The target is Wag31, a cell wall synthesis protein from Mycobacteriaceae.

Target sequence: MGDGELTAEDLRNVTFEKPPWGKRGYDEKSVQDFVALAARRLDGRGHLSAEDVRAVRFNKPPFGKRGFDEQQVDALLDDIAAAIADLDA

Starting nanobody, numbered sequentially along the chain: QVQLVETGGGLVQAGGSLRLSCATSGFISPLARKGWYRQAPGKERELVASIIGDNRIKYADSVKGRFTISRDNAKNTISLEMNSLKPDDTAVYYCNIRSRSAGGEENWGQGTQVTVSS

In silico complex, binder last:
Amino acid sequence: MGDGELTAEDLRNVTFEKPPWGKRGYDEKSVQDFVALAARRLDGRGHLSAEDVRAVRFNKPPFGKRGFDEQQVDALLDDIAAAIADLDA
Amino acid sequence: QVQLVETGGGLVQAGGSLRLSCATSGFISPLARKGWYRQAPGKERELVASIIGDNRIKYADSVKGRFTISRDNAKNTISLEMNSLKPDDTAVYYCNIRSRSAGGEENWGQGTQVTVSS
């Protein structure tokens, strides 16, 4: 048994929970688009950097939508930044 | 960083059941590898069950069909339901999380003892 590496397929299949009751998370489309961009990088395409991942900011979702849980998204962004940093090393 | 606390261990008779729970502090990536390992006296620590995401689950052959790993990202918990326990399942059980995030690379709990009497 070894440590699993984060893959583009993992990113394409990831799901997020809704934020806690009474809170609004990150806009779903914006998160999904960014994760897709990161998946391209893990496939060896594009040029998204770890610094780009650390700098990304997402808007609140449209009125009436709750979005994706901010803490879960932020935790995944940390994994993505680390994986891309390893590619660039 | 992520802190892990196992609960639910104890003494049970063969054929019995236990549910182990791992409470985590801190936020775990949805794609981190989460797992339960065990170590019997004089043996090396071995994988019991692991989960990545919602459905990438692996079990040791010796527990397949009897143990079930699950997770609840909203509550930051990882559980191991153990049924049809055998004396050979006696060990210290550890929760483990492996992550690629800065400062959250690999974390282990302190372990919880499971003893299955014949």

All structures and binding changes here are computed rather than measured, with each outcome reflecting how a structure prediction model scores the variant's interface.

## Step 1: A102R

A102R, in CDR3, leaves predicted affinity about level. The binder's Ala102 has no steady contact with the target, and the much longer arginine only grazes target Ala82, finding no partner for its charge. The starting nanobody remains the working design.

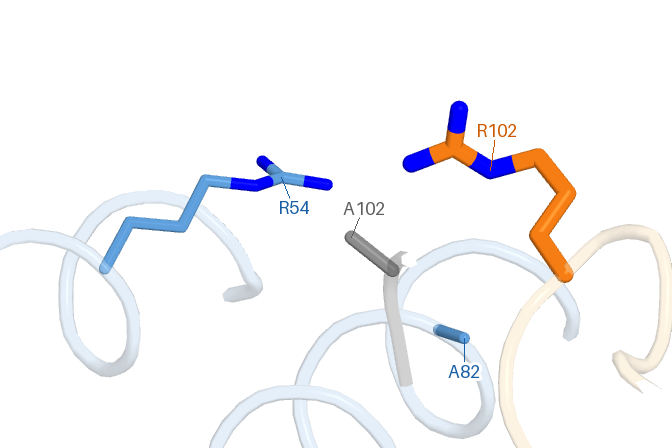
A102R near target Arg54 and Ala82, with the old binder laid onto the new pose, the old side chain gray, the new one orange and target residues blue. Here and below, any dashes link polar atoms that lie close in one sampled model; the text goes by what most predictions agree on, which may be fewer bonds.

## Step 2: F27D, S29D, S99D

With F27D and S29D in CDR1 and S99D in CDR3, predicted affinity is lower. In the working design, Phe27 rests against target Gln71, Ser29 lies against Ala75 and hydrogen-bonds to Asp79, and Ser99 brushes that same aspartate. The variant cannot be placed reliably. Adding three negative charges near an acidic helix plausibly causes repulsion, though the loss of the aromatic ring may also count. The mutations are dropped.

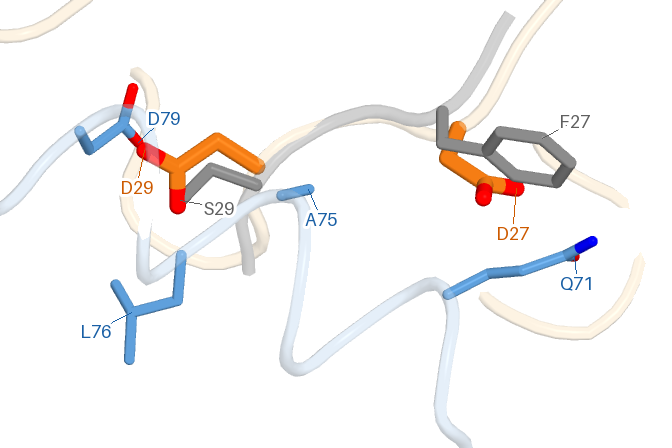
S29D and F27D beside target Gln71, Ala75, Leu76 and Asp79, with the variant laid onto the earlier pose.

## Step 3: P30R, S101N

The pair P30R and S101N is inferior by the score and is discarded. The binder's Pro30 sits in a largely nonpolar patch formed by target Val14, Phe16, Gln72 and Leu76. Its Ser101 lies against target Asp78 and Asp79, with a backbone hydrogen bond to the latter. The variant's pose is uncertain. A long, charged arginine seems a poor match for the proline's site, but its effect cannot be separated from the asparagine's.

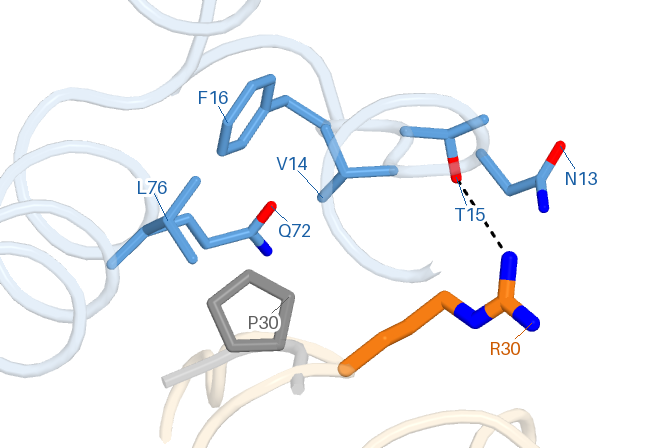
P30R among target Asn13, Val14, Thr15, Phe16, Gln72 and Leu76.

## Step 4: L31Y, D54E

Combining L31Y in CDR1 with D54E in CDR2 has a negative predicted effect. The binder's Leu31 nestles among target Leu6, Asp10, Leu11, Val14 and Leu76, while its Asp54 hydrogen-bonds to target Thr15. No dependable pose emerges for the variant. Tyrosine may be too bulky for the leucine's niche, or glutamate's extra carbon may spoil the hydrogen bond. Neither is kept.

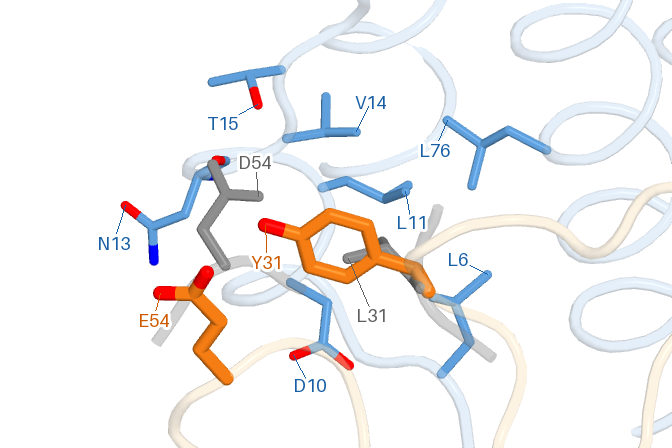
L31Y and D54E with target Leu6, Asp10, Leu11, Asn13, Val14, Thr15 and Leu76.

## Step 5: R100L

R100L lowers predicted affinity and leaves the model unsure where the nanobody sits. The binder's Arg100 makes only glancing contact with target Glu5, Asp79 and Ala82, so the contacts offer little explanation for the loss. The working design keeps its arginine.

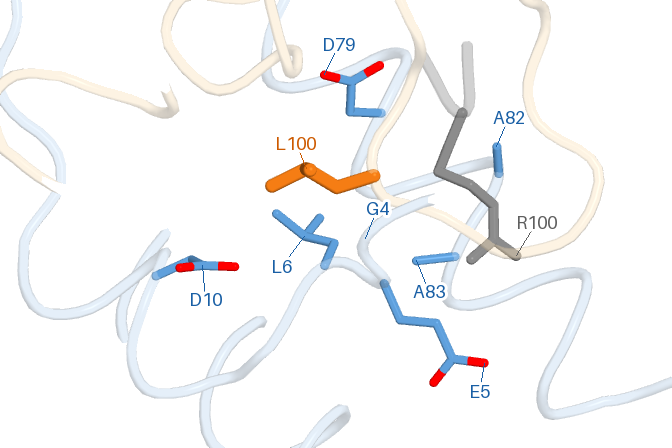
R100L near target Gly4, Glu5, Leu6, Asp10, Asp79, Ala82 and Ala83, with the variant laid onto the earlier pose.

## Step 6: S101Y

By the score, S101Y is inferior. The binder's small Ser101 fits against target Asp78 and Asp79, close enough for its backbone to hydrogen-bond to Asp79. With tyrosine there is no trustworthy pose, perhaps because a large, rigid ring cannot be accommodated so near the helix. Serine stays.

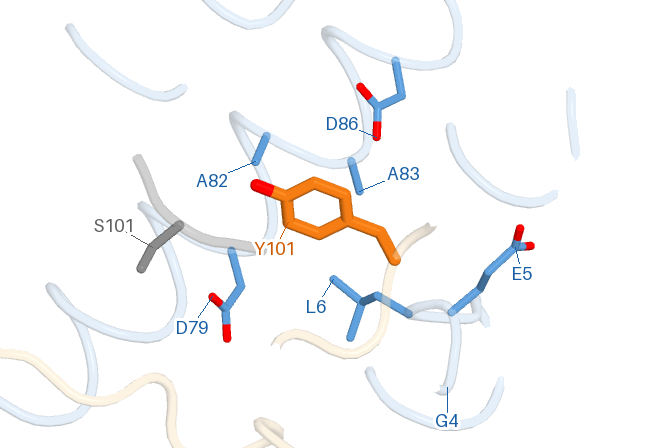
S101Y near target Gly4, Glu5, Leu6, Asp79, Ala82, Ala83 and Asp86, with the variant laid onto the earlier pose.

## Step 7: S99A

The predicted effect of S99A is neutral. Serine and alanine at binder position 99 both just skim target Asp79, which suggests that the hydroxyl contributes little. The working design is unchanged.

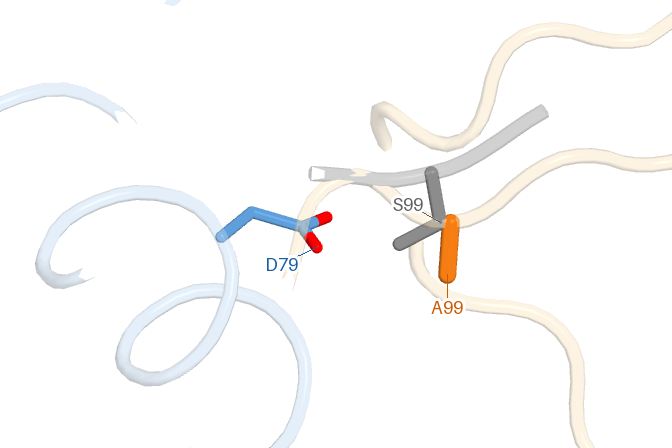
S99A beside target Asp79.

## Step 8: P30H, R56K

Predicted affinity is lower for P30H together with R56K. The first mutation replaces the binder's proline in the target's Val14, Phe16 and Leu76 patch with a larger, more polar ring. The second alters a CDR2 salt bridge to target Asp10, although lysine retains the charge. The variant has no reliable placement, and the two effects cannot be separated. Both mutations are set aside.

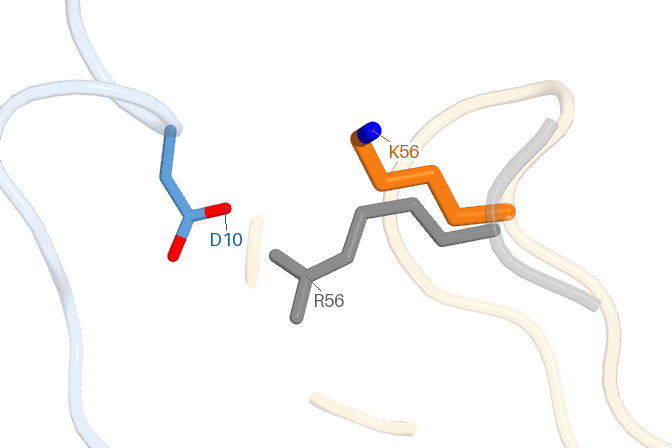
R56K beside target Asp10, with the variant laid onto the earlier pose.

## Step 9: I28V, S99R

I28V with S99R is superior by the score, and this variant becomes the working design. The binder's Ile28 only brushes target Ala75, whereas Val28 settles against Gln71 and Gln72. At binder position 99, a faint contact with target Asp79 becomes a salt bridge, as arginine brings both reach and a complementary charge.

Elsewhere, the binder's Arg100 gains a hydrogen bond to the backbone of target Asp3, and its Pro30 loses contact with Gln72. The salt bridge is an appealing explanation, but this step does not separate the two mutations.

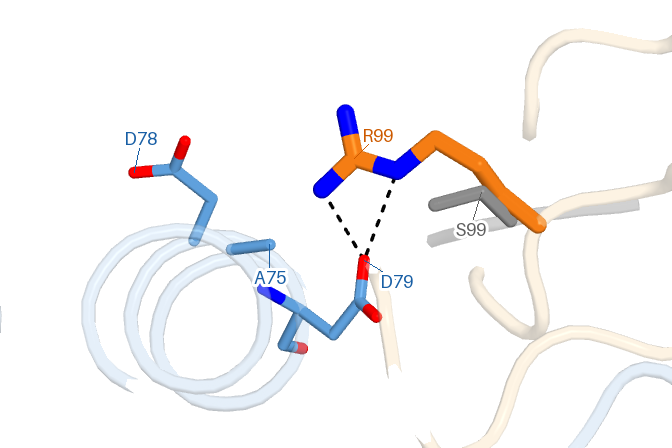
S99R with target Ala75, Asp78 and Asp79.

## Step 10: R56K, R100T, S101Q

Together, R56K, R100T and S101Q make no appreciable difference to predicted affinity. The binder's Lys56 preserves the salt bridge to target Asp10. In the working design, Arg100 lies along target Gly4 and Glu5, hydrogen-bonds to the backbone of Asp3 and Glu5, and also pairs with Asp10. Thr100 trades all this for contact with target Leu6. The binder's Ser101 now makes only light contacts, while Gln101 reaches target Ala82 and Ala83 and hydrogen-bonds to Asp86.

In CDR1, Ser29 loses its bond to target Asp79, and Pro30 exchanges Val14 and Leu76 for Gln72. Gains and losses appear to cancel, and the mutations are not carried forward.

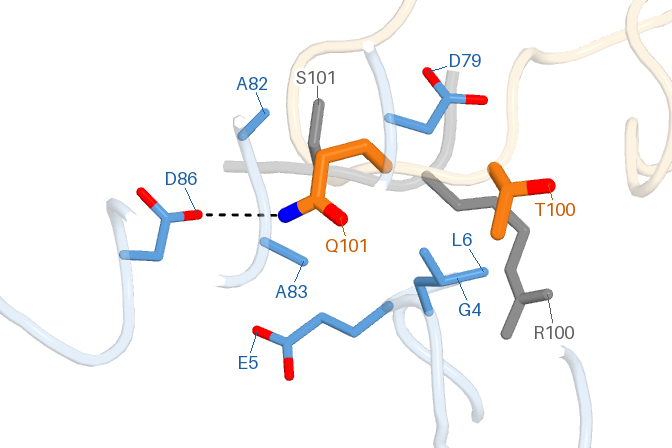
R100T and S101Q with target Gly4, Glu5, Leu6, Asp79, Ala82, Ala83 and Asp86.

## Step 11: I52S

I52S, in CDR2, has a strongly negative predicted effect, and the pose becomes uncertain. The binder's Ile52 scarcely meets target Asp3, too small a contact to explain the result. Its nonpolar bulk may instead support the neighboring binder loops. Isoleucine is retained.

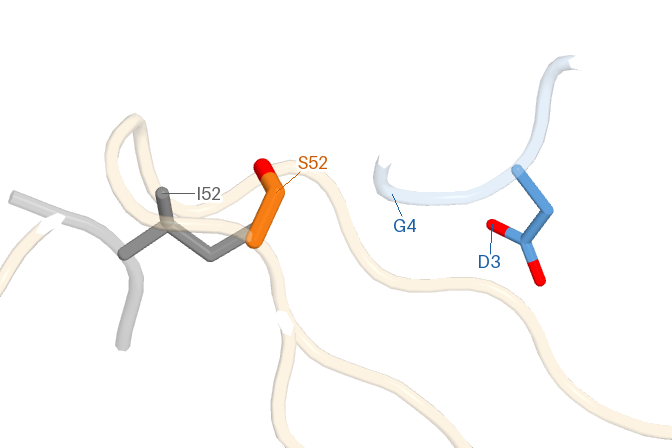
I52S near target Asp3 and Gly4.

## Step 12: R100L

With R100L, predicted affinity is much higher, and the mutation joins the working design. The binder gives up Arg100's backbone partners at the target's N-terminus and its salt bridge to Asp10. In exchange, Leu100 rests against target Leu6, a natural nonpolar pairing.

The binder's Arg56 now lies against target Asp10 and hydrogen-bonds to the Glu5 backbone, and its Pro30 regains Gln72. Three contacts disappear: binder Leu31 with target Leu6, binder Asp54 with target Thr15, and the backbone bond from binder Ala102 to target Asp86.

The same mutation was unfavorable in step 5, and the two backgrounds differ only by I28V and S99R. Arg99 may hold CDR3 against the helix, freeing position 100 for a nonpolar role.

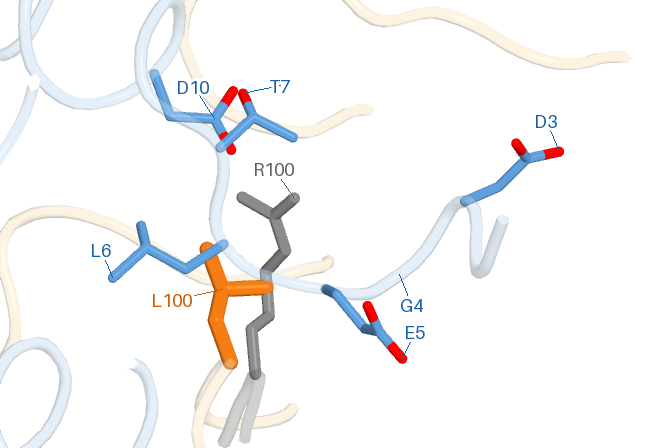
R100L with target Asp3, Gly4, Glu5, Leu6, Thr7 and Asp10.

## Step 13: P30G, A102M

The variant carrying P30G and A102M is far inferior by the score and is not kept. The binder's Pro30 touches target Val14, Phe16, Gln72 and Leu76, whereas its Ala102 only grazes Asp86. The new complex cannot be modelled with confidence. Glycine removes both the proline's nonpolar surface and its backbone rigidity, a likely cost, although methionine may share responsibility.

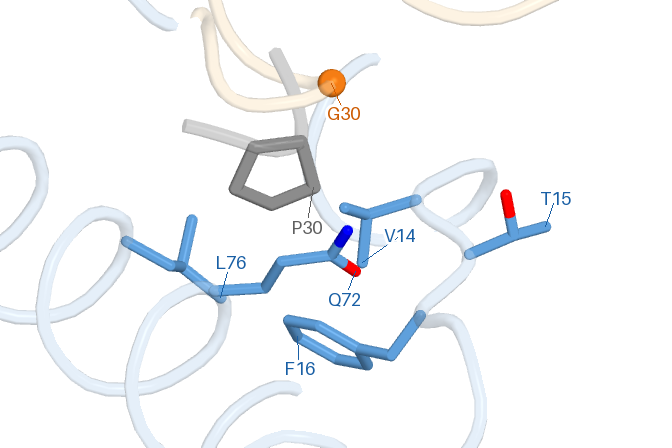
P30G with target Val14, Thr15, Phe16, Gln72 and Leu76.

## Step 14: R33K, R56T, L100M

Predicted affinity is much lower with R33K, R56T and L100M, and no reliable pose remains. All three binder positions face the target's N-terminal stretch: Arg33 brushes Glu5, Arg56 engages Asp10 and the Glu5 backbone, and Leu100 meets Leu6. Threonine cannot form a salt bridge, making R56T the most drastic change chemically, but no mutation is isolated. The working design stands.

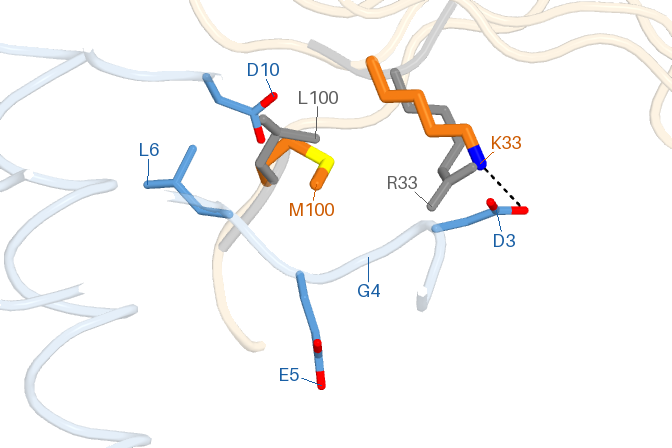
L100M and R33K with target Asp3, Gly4, Glu5, Leu6 and Asp10.

## Step 15: N55T, A102R, E106N

N55T, A102R and E106N have a positive predicted effect, and all three enter the working design. Binder positions 55 and 106 make no steady target contact before or after. Where Ala102 only skimmed target Asp86, Arg102 forms a salt bridge with it and lies against Met1. The binder's Arg99 also gains contact with target Ala75.

Arg102 has an acidic partner that it lacked in step 1, which may explain the gain. The other mutations could still act indirectly, with E106N removing a negative charge from a binder facing an acidic surface.

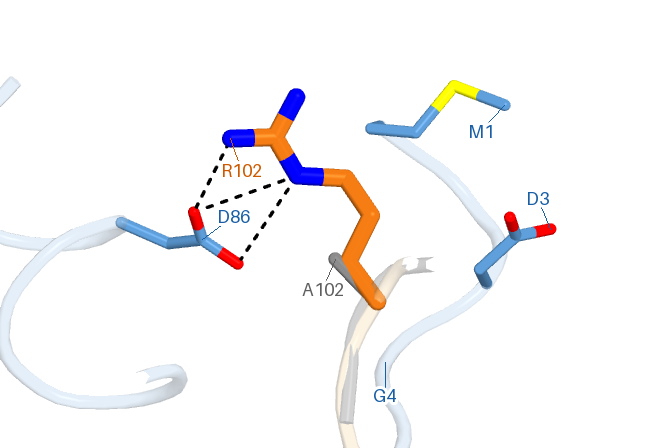
A102R with target Met1, Asp3, Gly4 and Asp86.

## Step 16: R99Y

R99Y sharply lowers predicted affinity and is discarded. The binder's Arg99 lies along target Ala75 and Asp79, hydrogen-bonding to the backbone of the first and forming a salt bridge with the second. Tyrosine makes only faint contact with either. New contacts from the binder's Ser101 backbone to Asp79 and its Arg102 to Asp86 do not compensate. This single mutation suggests that position 99 depends on arginine's charge and hydrogen bonding, which bulk cannot replace.

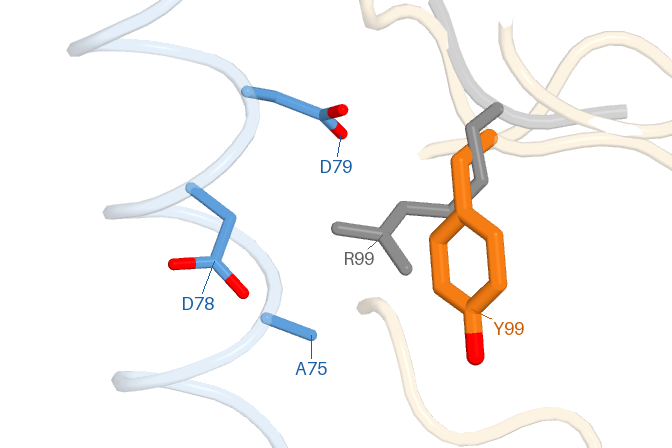
R99Y with target Ala75, Asp78 and Asp79.

## Step 17: R99S, R102A

Restoring two starting residues through R99S and R102A gives a design far inferior by the score. The salt bridges to target Asp79 and Asp86 shrink to glancing contacts, and the interactions of these positions with Ala75 and Met1 vanish. The binder's Val28 gains contact with target Gln71 and its Ser29 bonds to Asp79, apparently a poor substitute. Both arginines stay, though this step does not show how much each contributes.

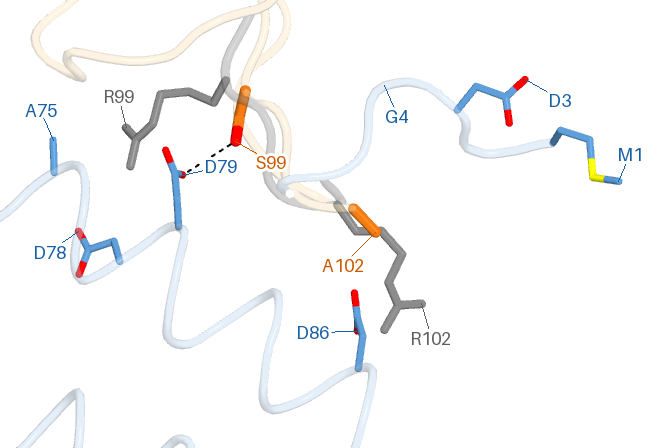
R99S and R102A with target Met1, Asp3, Gly4, Ala75, Asp78, Asp79 and Asp86.

## Step 18: R56K, L100A, S101N

For R56K, L100A and S101N, the predicted effect is strongly negative. The binder's Lys56 keeps the salt bridge to target Asp10 but loses arginine's bond to the Glu5 backbone. Ala100 retains leucine's backbone bond with target Glu5 and its contact with Leu6, while offering less nonpolar surface. Asn101 abandons serine's hydrogen bond to target Asp79, instead touching Ala83 and pairing backbone to backbone with Gly4.

The binder's Ser29 gains a bond to target Asp79, but its Arg99 loses contact with Ala75 and its Arg102 loses the Asp86 salt bridge. Several losses probably add up, and the mutations are dropped.

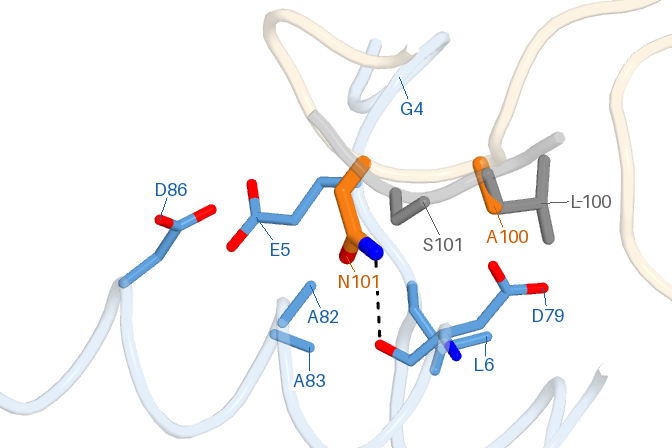
S101N and L100A with target Gly4, Glu5, Leu6, Asp79, Ala82, Ala83 and Asp86.

## The final design

The best design comes from step 15 and carries I28V, N55T, S99R, R100L, A102R and E106N. Its predicted affinity is much higher than that of the starting nanobody, and its interface is modelled with moderate confidence.

Final sequence: QVQLVETGGGLVQAGGSLRLSCATSGFVSPLARKGWYRQAPGKERELVASIIGDTRIKYADSVKGRFTISRDNAKNTISLEMNSLKPDDTAVYYCNIRRLSRGGENNWGQGTQVTVSS

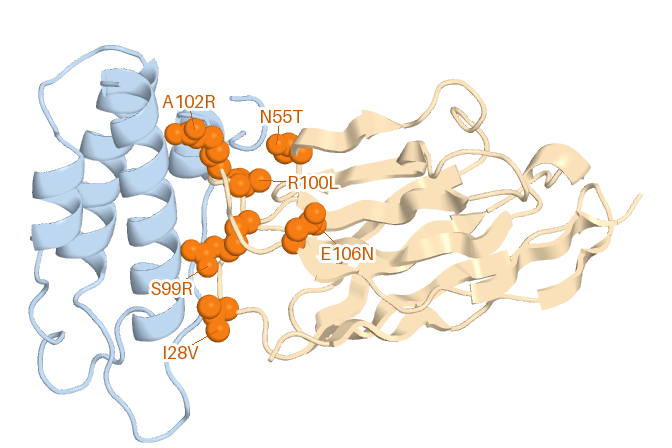
The whole final complex, with the target pale blue, the binder pale orange and side chains that differ from the start shown as orange spheres.

The predictions favor a binder that covers Wag31's nonpolar patch and meets the surrounding acidic residues with arginines. In CDR1, the binder's compact Pro30 and Leu31 cover target Val14 and Leu76, with the proline also reaching Phe16. In CDR3, Arg99 pairs with target Asp79, Leu100 meets Leu6, a small polar Ser101 bonds to Asp79, and Arg102 reaches Asp86. Arg99 and Leu100 have the clearest support from single mutations, although leucine is favored only once Val28 and Arg99 are present.

Along the target's N-terminal stretch, the binder's Arg33 pairs with Glu5, its Arg98 bonds to the Asp3 backbone, and its Arg56 engages both Asp10 and the Glu5 backbone. Lysine at 56 keeps the salt bridge but lacks that backbone bond. The binder's Ile52 is worth preserving despite its minimal contact.

The predictions disfavor tyrosine at binder positions 99 and 101 and serine at 52. On evidence from combined mutations only, they also argue against replacing Pro30, enlarging Leu31, shrinking Leu100 to alanine, removing the charge at 56, and adding acidic side chains near target Asp79.